Biochemist: A phenylalanine on one of the target's strands meets both a helix and a strand of our 64-residue minibinder. The target is a putative pterin-4-alpha-carbinolamine dehydratase from Nostocales.

Target: MTAHKLNEMEIAQALKSLPGWQVQGGKLSKEYQFRDFATALGWMVKVGVYADTLGHHPEWFNVYNKVVVNLATHDLGNVISNLDVELARKMEESF

Starting binder: SRERYVRRVRREYLRRLREEGVSDVEVTVKLVEASGERLAIRVARKRGRPVSVSMKPYSEEDLQ

This is the structural model for those sequences.
Amino acid sequence: MTAHKLNEMEIAQALKSLPGWQVQGGKLSKEYQFRDFATALGWMVKVGVYADTLGHHPEWFNVYNKVVVNLATHDLGNVISNLDVELARKMEESF
Amino acid sequence: SRERYVRRVRREYLRRLREEGVSDVEVTVKLVEASGERLAIRVARKRGRPVSVSMKPYSEEDLQ
Repeated sequence: MTAHKLNEMEIAQALKSLPGWQVQGGKLSKEYQFRDFATALGWMVKVGVYADTLGHHPEWFNVYNKVVVNLATHDLGNVISNLDVELARKMEESF
Repeated sequence: SRERYVRRVRREYLRRLREEGVSDVEVTVKLVEASGERLAIRVARKRGRPVSVSMKPYSEEDLQ
């Protein structure tokens, strides 16, 4: 899948199907809360395997049972791309 | 340089952890490549136990 920048209308359309996601600091962002650290880590592993297959990896920060996600595409100038949306959809499917 | 970048992202990670109420941790930073993408992996341990993990993509320009 080839990355391309999304405009504001395309991002708004994608957000309609991404509950709890928002644009923050120019990135596609969500904070996930899990039952415990092991559950958060398990989810991150599942998503990480998909990210390897996609060839596109998230910026995320886990502490205890919380994971803060910030998605952008560096190779396109740190903009939101179709690959960021695909990764967000997988995160939702795996939650 | 790689060394300077590692010091920078370690410092940023420690700052973010303090904002989350986490201190007295040992931080490991490792720069890896996965599927053609450069990633900075950061792990924080408290008394030898992992309490935080982080992943941040970076570019060759970040190493300048």

Structural biologist: That is target Phe61. The binder's first helix covers it, while its third strand pairs with target Trp60, Asn62 and Tyr64. All structures and binding outcomes here are computed predictions, not measurements. Each mutant is built on and compared with the reference, the best design so far.

Biochemist: What about binder Ser54 to Pro with Ser59 to Ala?

Structural biologist: Ser54, in the third strand, hydrogen-bonds to target Trp60's backbone and touches Phe61; loop residue Ser59 grazes target His74. Computed binding goes down sharply, with no reliable pose. Proline may disrupt strand pairing, though neither edit is isolated.

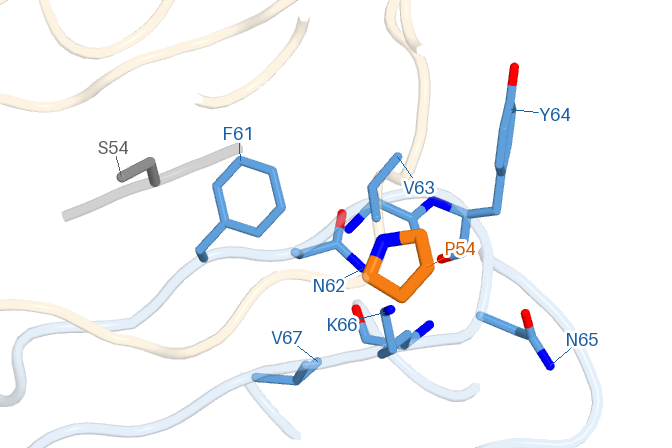
Binder Ser54 to Pro is overlaid on the earlier pose, old side chain gray, new orange, and target residues, including Phe61, blue. In every panel, a dashed line is a polar contact in that particular model; the text goes by what most predictions agree on, which may be fewer bonds.

Biochemist: And Pro57 to Phe with Ser59 to Gln?

Structural biologist: Third-strand Pro57 rests against target Pro58 and Glu59, with Ser59 near target His74. The mutant is predicted to bind far worse. Its placement is uncertain; perhaps the larger side chains don't fit.

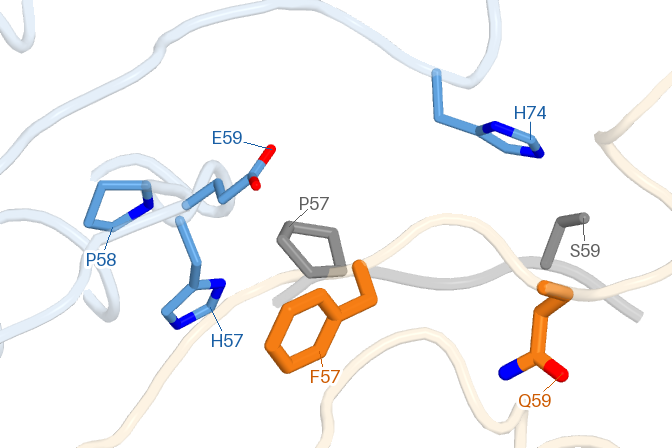
Pro57 to Phe and Ser59 to Gln are overlaid near target Pro58, Glu59 and His74.

Biochemist: Ala34 to Ser?

Structural biologist: This first-strand alanine just brushes target Asp52 and His57. Predicted affinity decreases steeply. No dependable pose emerges, and those faint contacts don't explain why.

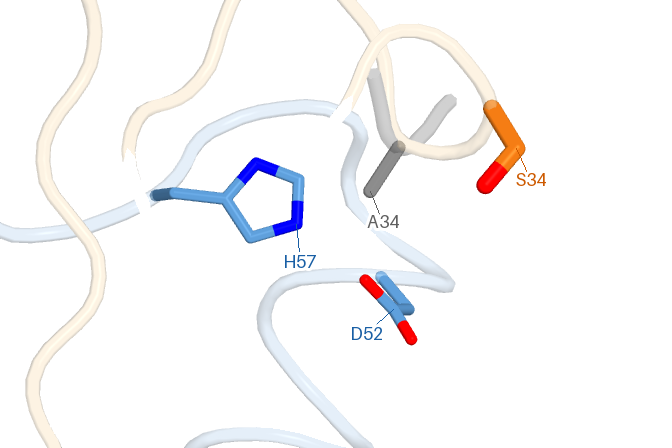
Ala34 to Ser is overlaid beside target Asp52 and His57.

Biochemist: Glu37 to Leu with Leu39 to Asn?

Structural biologist: Both second-strand residues touch target His57; Glu37 also hydrogen-bonds to it and contacts target His56. The pair is predicted to be very damaging. The binder has no clear placement, possibly because both polar and nonpolar contacts with the histidine suffer.

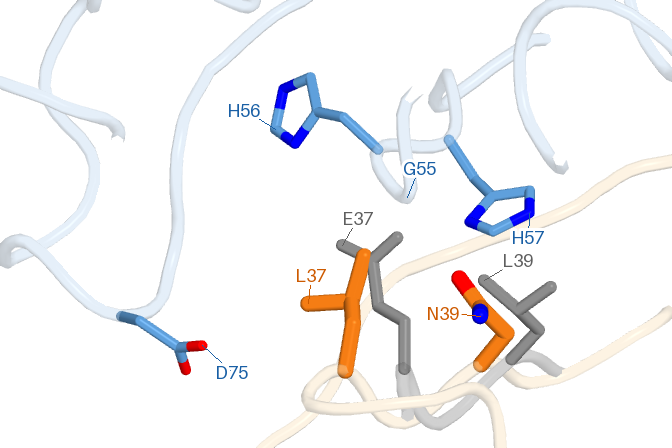
Glu37 to Leu and Leu39 to Asn appear with target His56 and His57.

Biochemist: Val51 to Ser with Met55 to Val?

Structural biologist: In the third strand, Val51 pairs with and leans on target Tyr64; Met55 pairs with target Trp60 and touches target His57 and Pro58. The modelled interface deteriorates severely, leaving no trustworthy pose. Smaller side chains probably sacrifice packing.

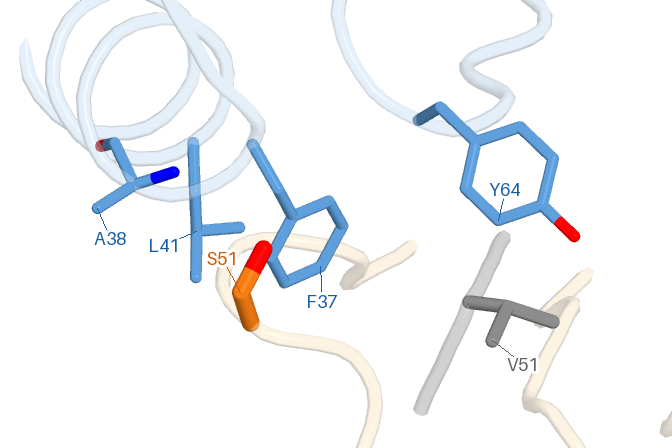
Val51 to Ser is overlaid near target Phe37 and Tyr64.

Biochemist: Glu20 to Trp with Ser35 to Gln?

Structural biologist: Helical Glu20 touches target Phe61 and Val63 and forms a salt bridge with target Lys66. Loop residue Ser35 hydrogen-bonds to target Asp52's backbone. Computed binding goes far down. The new contacts are uncertain, but losing the charge pair could contribute.

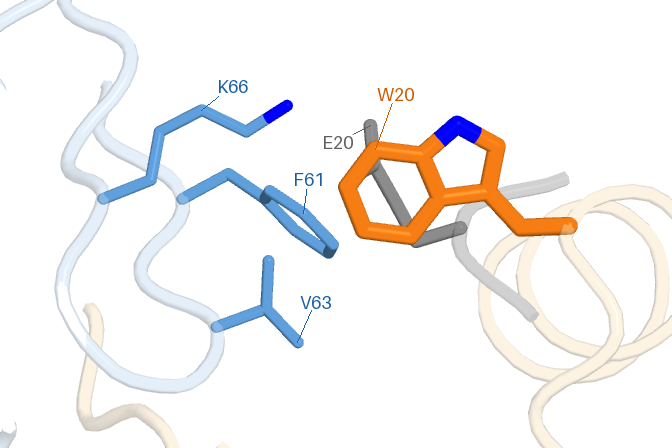
Glu20 to Trp is overlaid beside target Phe61, Val63 and Lys66.

Biochemist: Tyr58 to Phe?

Structural biologist: This loop tyrosine has no consistent target contact. The edit is predicted to be tolerated, with binding about unchanged. The phenylalanine grazes target His74, and binder Ser52 now touches target Val63. The hydroxyl seems dispensable, but the edit is not kept.

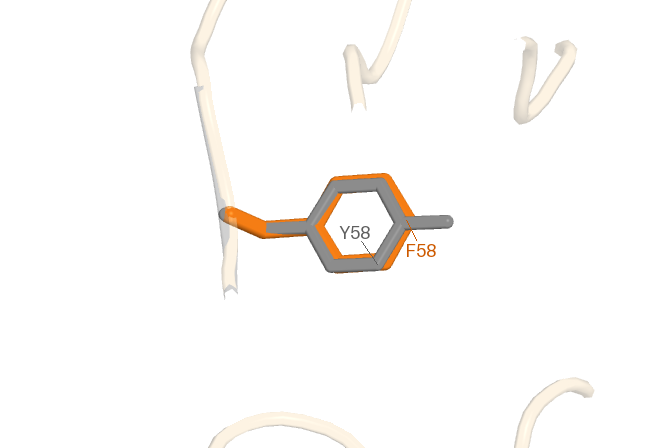
Tyr58 to Phe appears with no target residue close enough to draw.

Biochemist: Ser35 to Asn with Val53 to His?

Structural biologist: Ser35 bonds to target Asp52; third-strand Val53 pairs with target Asn62 and nestles against target Met44. Predicted affinity decreases greatly, without a convincing pose. A larger, polar ring may suit that methionine poorly.

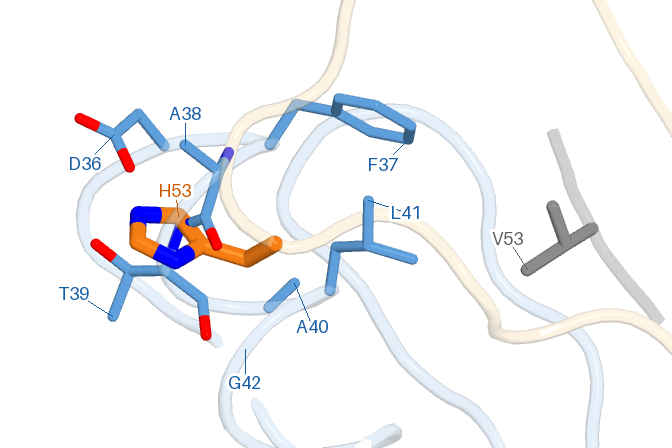
Val53 to His is overlaid near target Phe37 and Leu41.

Biochemist: Tyr13 to Gln with Glu37 to Leu?

Structural biologist: Helical Tyr13 lies against target Phe61, and Glu37 engages target His56 and His57. This mutant is predicted to bind worse. Gln13 still touches Phe61, while Leu37 touches His57 without hydrogen bonds. Despite new contacts elsewhere, binder Ser35 loses its bond to target Asp52, and binder Val53 loses target Met44 and its pairing with Asn62. The glutamate's bonds may help seat the binder.

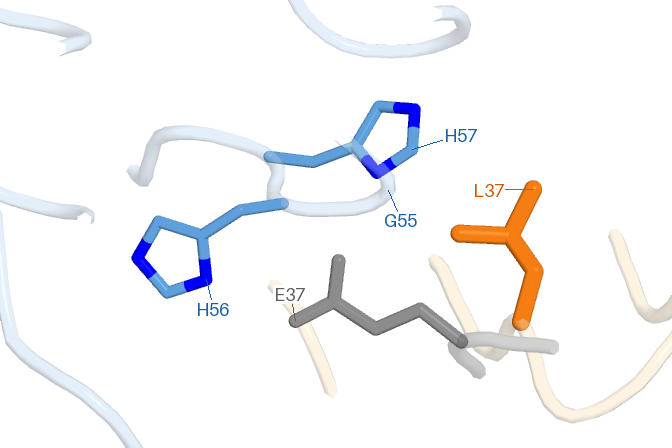
Glu37 to Leu appears with target Gly55, His56 and His57.

Biochemist: Leu17 to Arg with Leu39 to Phe?

Structural biologist: Helical Leu17 covers target Phe61, and Leu39 meets target His57. These edits are predicted to be highly damaging. No firm pose results; burying a charge or crowding the histidine could be responsible.

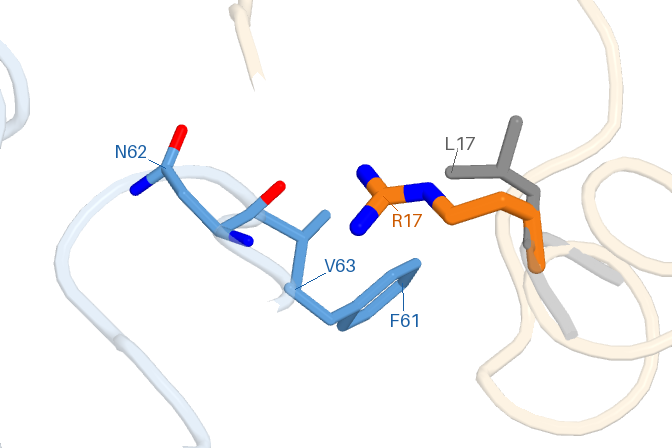
Leu17 to Arg is overlaid beside target Phe61, Asn62 and Val63.

Biochemist: Arg16 to Trp with Val53 to His?

Structural biologist: Helical Arg16 flanks target Phe61, while Val53 meets target Met44 and Asn62. The modelled interface deteriorates drastically, and the placement is unreliable. Both mutants with this histidine fare alike, which casts suspicion on it without isolating it.

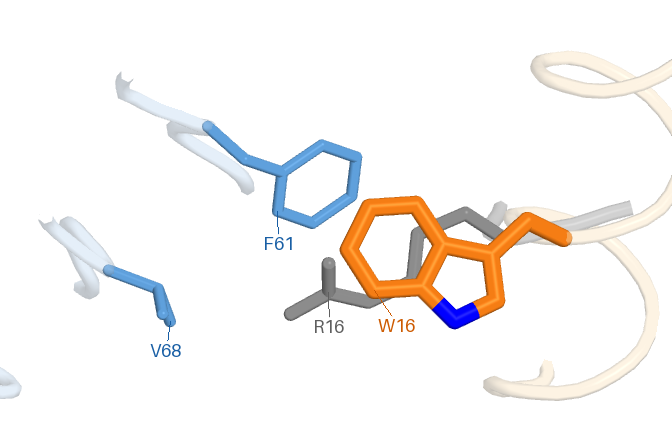
Arg16 to Trp is overlaid near target Phe61 and Val68.

Biochemist: Ala34 to Ser with Ser35 to Ala?

Structural biologist: Ala34 skims target Asp52 and His57, and Ser35 bonds to that aspartate's backbone. Predicted affinity increases, and this mutant replaces the starting design as the reference. Ser34 now hydrogen-bonds to Asp52, with Ala35 resting against it. Binder Ser52 and Met55 gain packing against target Val63 and Trp60, respectively. Since Ala34 to Ser alone is predicted to be very damaging, the serine's value appears to depend on its neighbour.

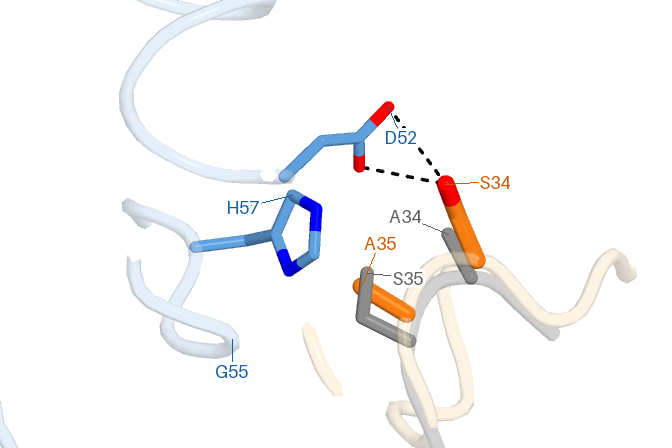
Ala34 to Ser and Ser35 to Ala appear with target Asp52, Gly55 and His57.

Biochemist: Tyr13 to Ile with Met55 to Trp?

Structural biologist: Tyr13 touches target Phe61, and Met55 sits among target His57, Pro58 and Trp60. Computed binding goes down heavily, with no credible pose. Rigid tryptophan may not fit where flexible methionine does, though the helix edit could matter too.

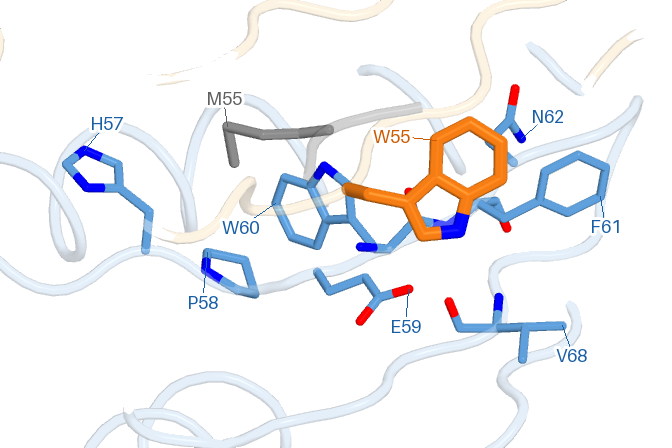
Met55 to Trp is overlaid among target His57, Pro58 and Trp60.

Biochemist: Ser52 to Leu with Pro57 to Ile?

Structural biologist: Third-strand Ser52 bonds to target Asn62's backbone and touches target Val63. Pro57 meets target Pro58 and Glu59, and its backbone bonds to target His74. The mutant is predicted to bind much worse. Its contacts are unresolved; added bulk may disturb the paired strand.

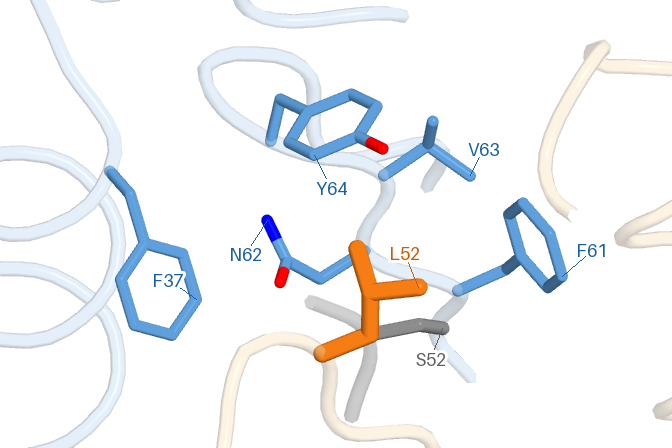
Ser52 to Leu appears with target Asn62, Val63 and Tyr64.

Biochemist: Thr28 to Asp?

Structural biologist: This first-strand threonine makes no lasting target contact. The edit is predicted to be advantageous and joins the reference. The aspartate makes none either, so contacts don't explain the gain.

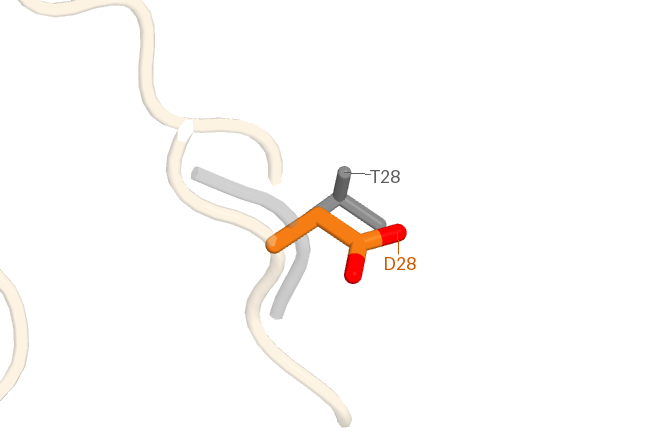
Thr28 to Asp appears with no target residue close enough to draw.

Biochemist: Arg42 to Leu with Pro50 to Ile?

Structural biologist: Second-strand Arg42 has no regular target partner; third-strand Pro50 rests on target Phe37. Predicted affinity decreases sharply. Leu42 likewise lacks a partner, and Ile50 scarcely reaches Phe37. Looser packing may contribute, as may changes within the binder.

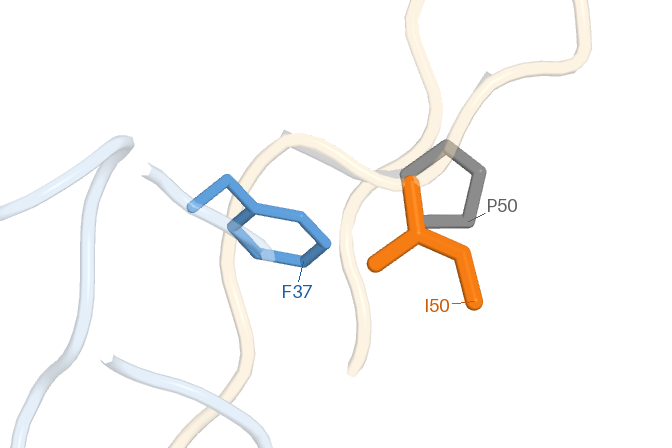
Pro50 to Ile appears beside target Phe37.

Biochemist: Which design is best overall?

Structural biologist: The one carrying Thr28 to Asp, Ala34 to Ser and Ser35 to Ala, which is predicted to bind far better than the start, with a confidently modelled interface.

Its sequence: SRERYVRRVRREYLRRLREEGVSDVEVDVKLVESAGERLAIRVARKRGRPVSVSMKPYSEEDLQ

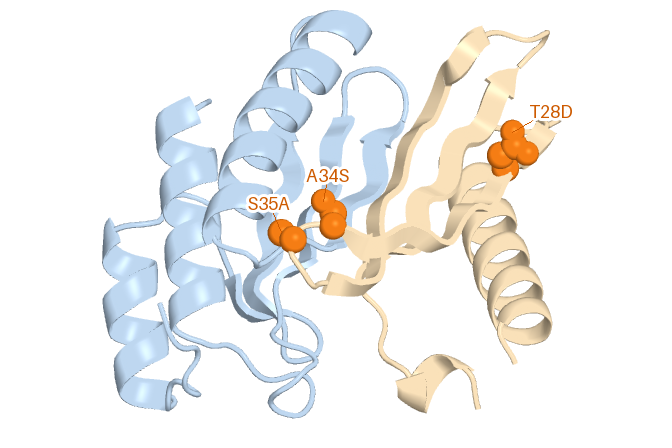
The final complex shows the target in pale blue, the binder in pale orange and the changed side chains as orange spheres.

Biochemist: So what does this target want from a binder?

Structural biologist: The predictions favor a strand that pairs binder Val51, Val53 and Met55 with target Tyr64, Asn62 and Trp60. It carries moderately sized nonpolar side chains there, small serines between them, and prolines at binder positions 50 and 57. On the helix, Tyr13, Arg16 and Leu17 offer aromatic and aliphatic surface to target Phe61, while acidic Glu20 meets target Lys66. Target His57 takes hydrogen bonds from binder Glu37 and packing from Leu39, and target Asp52 suits binder Ser34 together with Ala35. Binder Asp28 is also favored, for unclear reasons.

They disfavor Ser34 without its alanine neighbour. They also argue against proline or extra bulk in the middle of the pairing strand, and against removing the interface glutamates, although those warnings rest on paired edits.